Researcher: The target is a Ger(x)C family spore germination C-terminal domain-containing protein from Brevibacillus agri. Its site spans helices and loops, mixing hydrophobic and charged side chains.

Target: MNWEQEITEKMNGSFDYVKRHQEVKTLRWINGTFLAGDEVIVKQLDKDKRPHFITMEVKGARSTVKTSVENGKPVITLLIRGEGNVAENSFDHRPTLEKIRKKEEQINHTLKHRAENLIAMMQKKYATDIFGFGEEFRRHQYAYWKAHKDEWDDLFAQAEIRVHVQTYLRRFGQFK

Starting 74-residue minibinder: MSRRKKRFKKLLKLVEEFIAELDDEEEKKEAKNILRLIVKLFEEFPKKGERYAILWIAMLFIALRERREERRRR

The two are predicted to dock like this:
């Protein structure tokens, strides 16, 4: 079956354009996927207001969508989980567990904010569920979905979105 | 029409509009070629191809949207 493989290879080789954009990377996080070379770069200020950059090289991404209906409105809870390595140039030689957790918190906050902003933009500007949340309602809230499927994009536009992010930095000491 | 197909068609229309707005003819040609492959993947390979095509057309839409916003800032 040459067509599927050929199309995928061409898109991966010819479409590097898609790989570089921040909102496209955020869409991949929301879908629980990543591409080789994906990174999360976060600016952090130290106590002296000097900027430092934290770079996580993505090695794993997973997304879980939970659905509920509250007061007749759809509620979508997005759980984004990730793992990665700290890039060599942005790294303390021997960070404490507390320093590692603070870096993870900064990455978590950044990814949460980016996901919320992308979802909100799709809700407010396009009223278009590009994320497939409606399919999750079909699986898990079937009665609600069946009653409202013809108006789902409008309901998505008004849905309450809850985003939680948990990342794990690994191989922190392997820069040595 | 299935919800997956409806979502794909809605995104396809938006992507076609954004491609038409591109100024650079080589960029426009590349985007059209990529979109043609995405459509073939969606239409010719049920299930697996549809899943890939939906992800890729959403990524193409977002990338073209960002390109559009870059032009507006200039």
């Amino acid at each position: 079956m040459n067509w599927e493989q050929e199309i995928t290879e061409k898109m991966n080789g010819s479409f590097d354009y898609v790989k570089r954009h921040q909102e496209v990377k955020t869409l991949r996080w929301i879908n629980g996927t990543f591409l080789a070379g994906d990174e999360v770069i976060v600016k952090q200020l130290d106590k002296d207001k000097r900027p430092h950059f934290i770079t996580m090289e993505v090695k794993g991404a997973r997304s879980t969508v939970k659905t509920s209906v509250e007061n007749g409105k759809p509620v979508i809870t997005l759980l984004i989980r990730g793992e990665g390595n700290v890039a060599e140039n942005s790294f303390d030689h021997r960070p404490t567990l507390e320093k590692i957790r603070k870096k993870e918190e900064q990455i978590n906050h950044t990814l949460k904010h980016r996901a919320e902003n992308l979802i909100a933009m799709m809700q407010k500007k396009y009223a278009t569920d590009i994320f497939g949340f409606g399919e999750e309602f079909r699986r898990h809230q079937y009665a609600y979905w069946k009653a409202h499927k013809d108006e789902w994009d409008d309901l998505f536009a008004q849905a309450e979105i809850r985003v939680h992010v948990q990342t794990y930095l690994r191989r922190f000491g392997q820069f040595k | 029409m299935s919800r997956r197909k409806k979502r794909f068609k809605k995104l396809l229309k938006l992507v076609e509009e954004f491609i038409a707005e591109l100024d650079d003819e080589e960029e426009k040609k590349e985007a059209k070629n990529i979109l043609r492959l995405i459509v073939k993947l969606f239409e010719e390979f049920p299930k697996k191809g549809e899943r890939y095509a939906i992800l890729w057309i959403a990524m193409l839409f977002i990338a073209l949207r960002e390109r559009r916003e870059e032009r507006r800032r200039r």

Modeller: Every structure and effect on binding here is computed, not measured, and reflects a prediction model's judgment of the interface. Each step mutates the baseline, the best binder so far.

Researcher: What about E to M at position 27, L to M at 37 and F to E at 45?

Modeller: Binder E27 hydrogen-bonds to target Y17, L37 touches target K10, and F45 meets target M1 and W3. The modelled interface deteriorates sharply, leaving no reliable pose. A carboxylate near the target's acidic helix may be unfavorable.

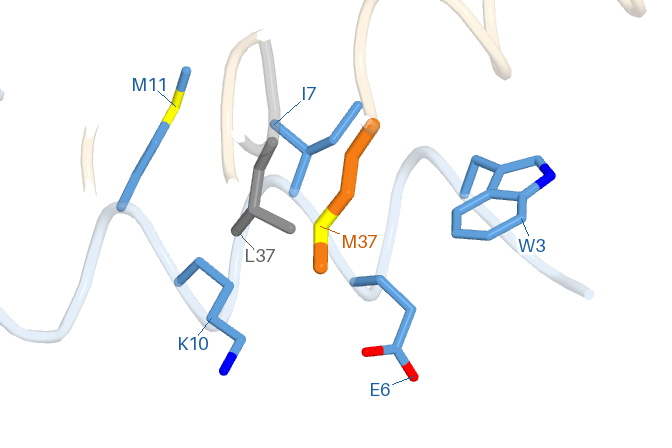
L to M at position 37, with the old side chain gray, the new orange, and target residues including W3, I7 and K10 blue. These views use one predicted model apiece and draw its polar contacts as dashes; the text counts only contacts that most of the models share.

Researcher: And R to Q at position 7, K to S at 10 and K to A at 48?

Modeller: The originals form salt bridges with target E135, D153 and E4, respectively. Here the modelled interface deteriorates. Q7 bonds to target D129's backbone, S10 grazes T128 and A48 touches W3, probably too little to replace those bridges.

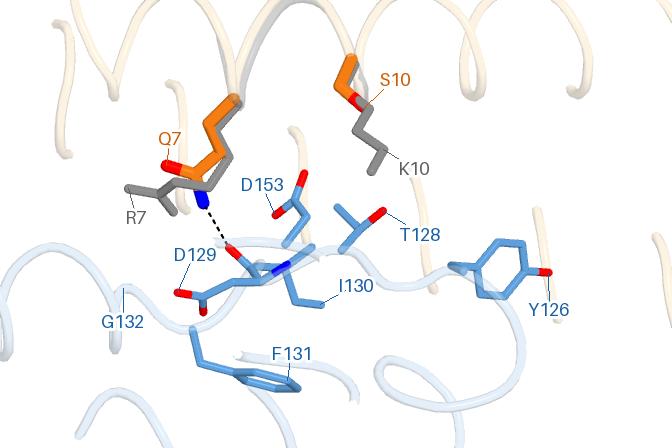
R to Q at position 7 and K to S at 10, near target T128, D129 and D153.

Researcher: E to P at position 27, E to D at 30 and L to F at 37?

Modeller: E27 and L37 contact target Y17 and K10, while E30 brushes S14 and F15. The modelled interface holds level, so the baseline stays. D30 hydrogen-bonds to target S14 and F37 spreads across W3, E6, I7 and K10, perhaps offsetting lost Y17 contacts.

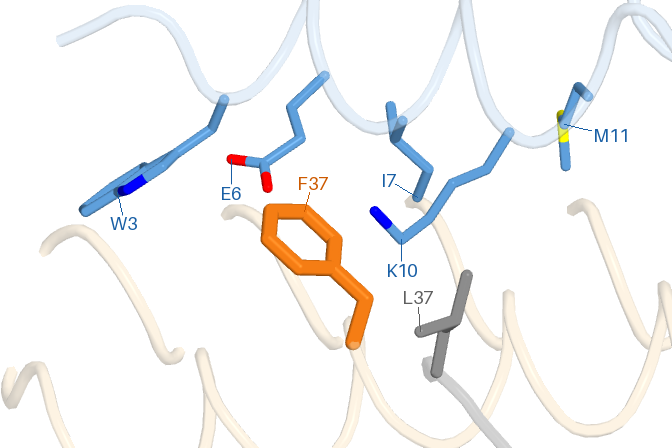
L to F at position 37, beside target W3, E6, I7 and K10.

Researcher: What follows from R to H at position 4, F to H at 18 and F to V at 61?

Modeller: R4 skims target E135; both phenylalanines touch target Y126, and F61 also meets M122. The modelled interface deteriorates badly. No dependable pose emerges, possibly because hydrophobic packing around Y126 is reduced.

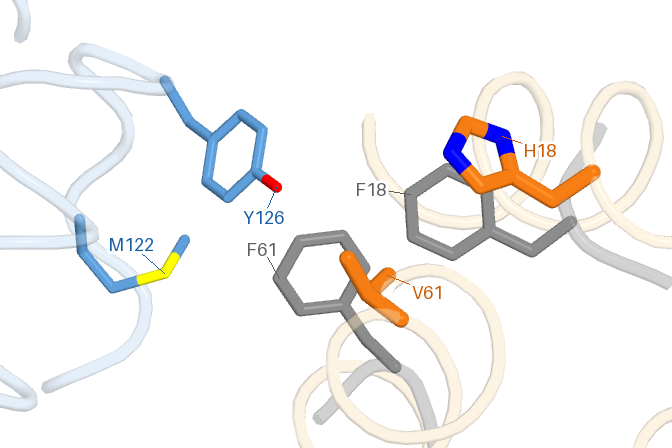
F to V at position 61 and F to H at 18, with target M122 and Y126.

Researcher: M to P at position 59 and E to A at 66?

Modeller: M59 lies against target V18, V24, L27 and R28; E66 hydrogen-bonds to target H21 and E23's backbone. The modelled interface improves, making this the baseline. P59 retains L27 and A66 retains H21. Removing repulsion with E23 may help, though neither mutation is isolated.

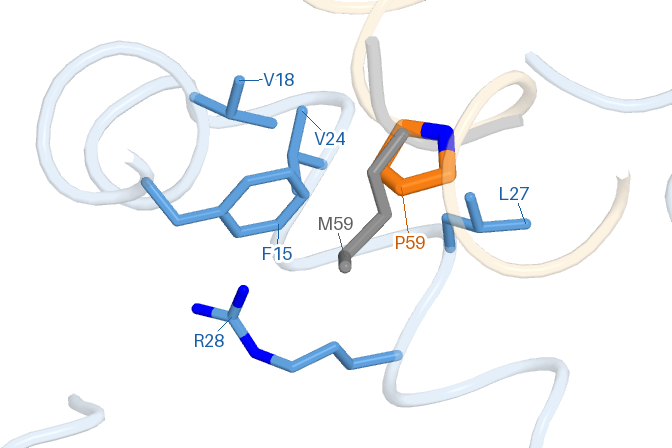
M to P at position 59, among target V18, V24, L27 and R28.

Researcher: L to V at position 60 and F to Y at 61?

Modeller: L60 now grazes target V18, and F61 rests on M122 and Y126. The modelled interface deteriorates severely, with no trustworthy pose. Valine suits helices poorly, and tyrosine's hydroxyl may be awkward to bury.

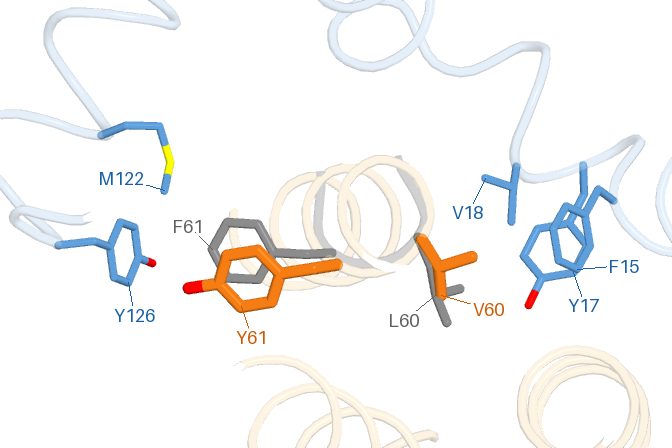
F to Y at position 61 and L to V at 60, near target V18, M122 and Y126.

Researcher: How about E to R at position 27 and L to N at 60?

Modeller: E27 bonds to target Y17, with L60 near V18. Again the modelled interface deteriorates greatly, and placement is uncertain. Polar asparagine may suit this hydrophobic neighborhood badly.

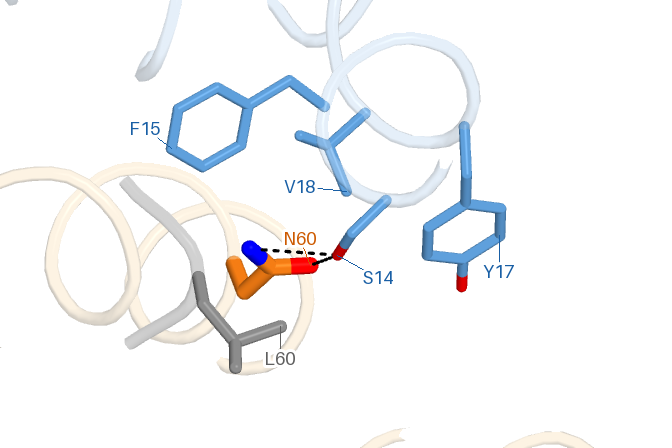
L to N at position 60, beside target F15, Y17 and V18.

Researcher: I to L at position 34, F to N at 45 and W to L at 56?

Modeller: I34 touches target M11 and S14, F45 meets W3, and W56 meets M11. This step leaves the modelled interface about the same and is not kept. L34 reaches target I7, K10, M11 and F15, perhaps compensating as N45 and L56 largely disengage.

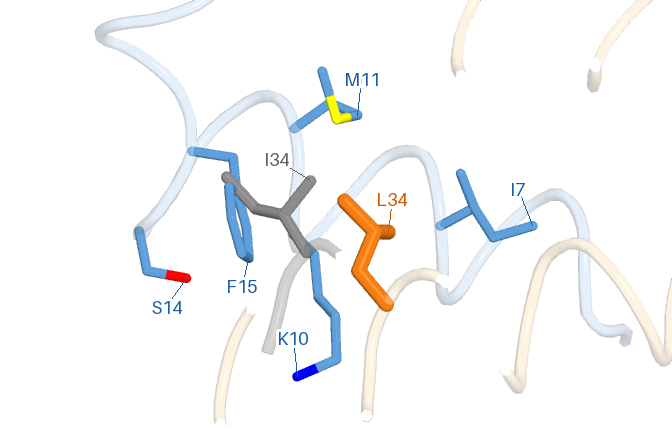
I to L at position 34, with target I7, K10, M11 and F15.

Researcher: L to M at position 11, L to G at 14 and E to Y at 30?

Modeller: L11 contacts target T128 and I130, L14 contacts Y126, and E30 brushes S14. The modelled interface deteriorates steeply. No pose is reliable, but glycine plausibly removes packing and loosens the binder's first helix.

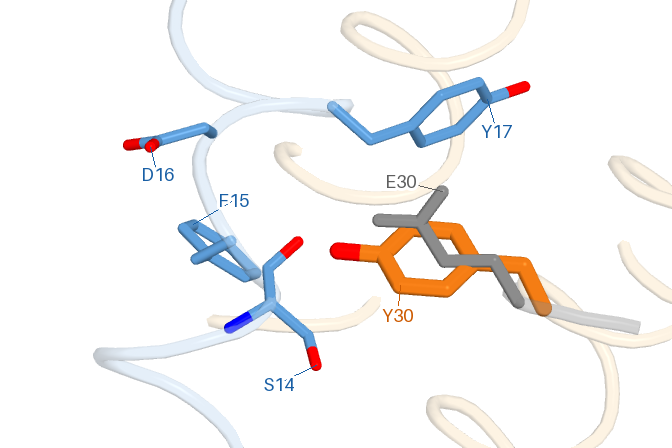
E to Y at position 30, overlaid on the baseline pose near target S14 and F15.

Researcher: And L to M at position 41, F to S at 61 and R to Y at 65?

Modeller: L41 touches target W3 and I7, F61 touches M122 and Y126, and R65 pairs with E23. The modelled interface deteriorates heavily. M41 and Y65 preserve packing, so S61's disengagement and the missing salt bridge are likelier causes.

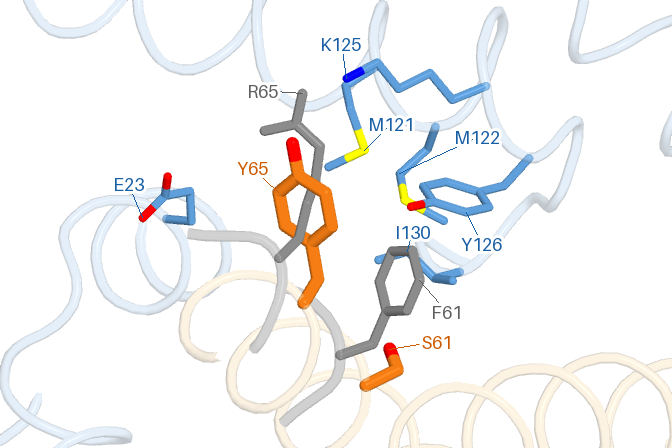
R to Y at position 65 and F to S at 61, near target E23, M122 and Y126.

Researcher: F to D at position 18, L to E at 41 and E to Q at 44?

Modeller: F18 skims target Y126, L41 covers W3 and I7, and E44 grazes W3. The modelled interface deteriorates markedly. E41 keeps only W3, while D18 and Q44 lack stable contacts. Charges replacing hydrophobic side chains are probably costly.

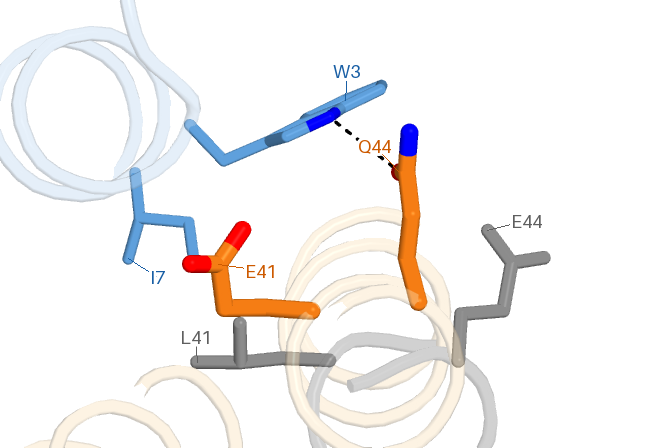
L to E at position 41 and E to Q at 44, beside target W3 and I7.

Researcher: What about L to V at position 41, P to W at 59 and F to I at 61?

Modeller: L41 meets target W3 and I7, P59 meets L27, and F61 meets M122 and Y126. Little changes in the modelled interface's standing, and the baseline remains. V41 keeps its partners, and W59 spreads from target F15 to L35, possibly balancing I61's lost contacts.

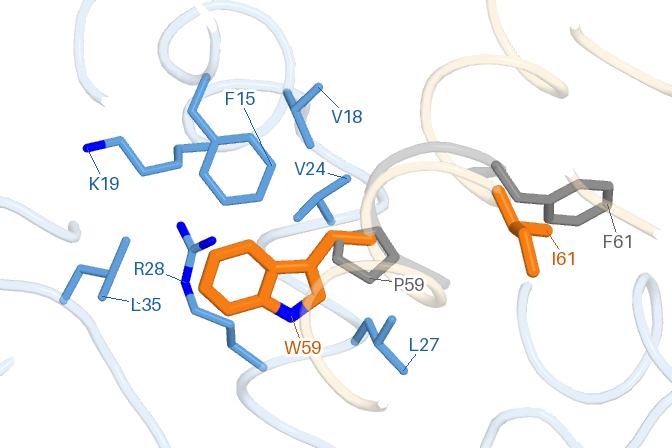
P to W at position 59 and F to I at 61, with target F15, V24, L27 and L35.

Researcher: R to W at position 3, I to N at 34 and L to W at 60?

Modeller: R3 touches target W145 and K149, I34 touches M11 and S14, and L60 brushes V18. The modelled interface holds steady, so nothing carries forward. Binder W3 meets target G134, E135 and W145; N34 and W60 reach target F15. These gains may offset binder R7's lost salt bridge.

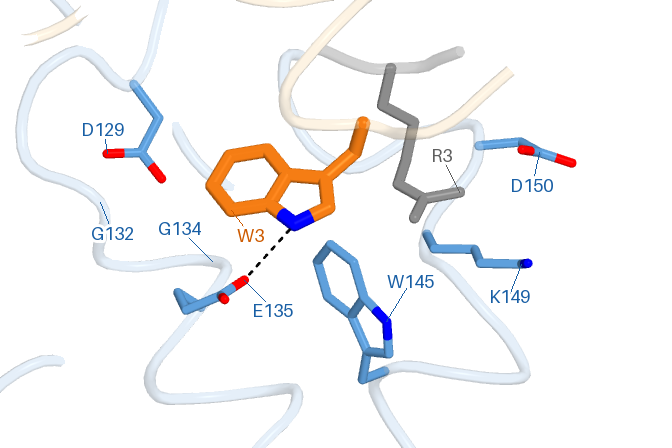
R to W at position 3, near target E135, W145 and K149.

Researcher: R to V at position 7, N to S at 33 and F to Y at 45?

Modeller: R7 engages target T128, D129 and D153, N33 grazes target K10, and F45 touches W3. The modelled interface improves, and this becomes the baseline. V7 sits against target T128 and I130, S33 hydrogen-bonds to target K10, and Y45 makes only glancing contact. Binder K10 takes over the D153 bridge. Gaining packing while keeping that charge paired may explain the result.

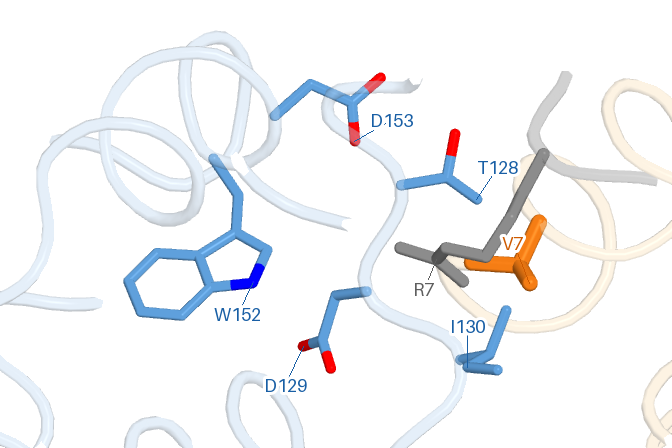
R to V at position 7, beside target T128, I130 and D153.

Researcher: S to H at position 33, L to R at 37 and L to K at 60?

Modeller: S33 bonds to target K10, L37 covers target W3, E6, I7 and K10, and L60 touches F15. The modelled interface deteriorates drastically, without a credible pose. Positive charges probably disrupt hydrophobic packing, and R37 may repel target K10.

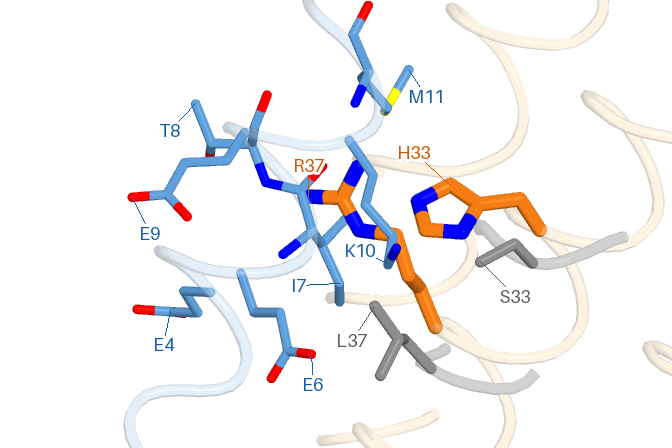
L to R at position 37 and S to H at 33, overlaid on the baseline pose near target E6, I7 and K10.

Researcher: Which design is best overall?

Modeller: The one carrying V7, S33, Y45, P59 and A66. Its interface is confidently predicted and far better than the starting one.

Sequence: MSRRKKVFKKLLKLVEEFIAELDDEEEKKEAKSILRLIVKLFEEYPKKGERYAILWIAPLFIALRARREERRRR

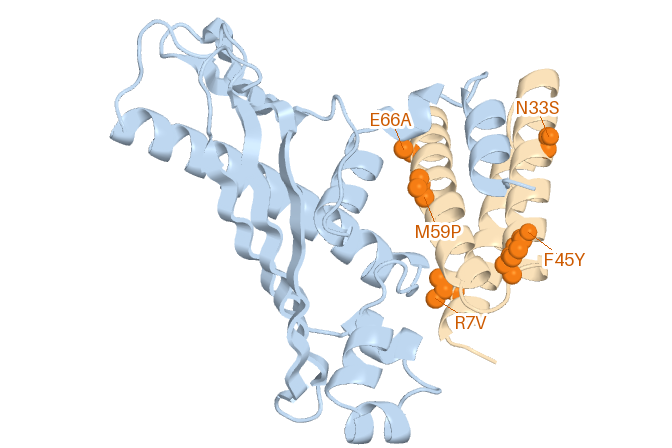
The final complex, with target pale blue, binder pale orange and mutated side chains as orange spheres.

Researcher: What does this target want from a binder?

Modeller: The predictions favor hydrophobic side chains at binder positions 37 and 41 near target W3 and I7, leucine or tryptophan at 60 against target F15, and binder L14 and F61 around target Y126. They also favor compact residues at binder positions 7, 33 and 66, with binder K10 and R65 pairing with target D153 and E23. Binder positions 34 and 59 appear more tolerant.

They disfavor charges at binder positions 37, 41 and 60, glycine at 14, and serine or tyrosine at 61. Because the mutations come in groups, each preference remains an inference.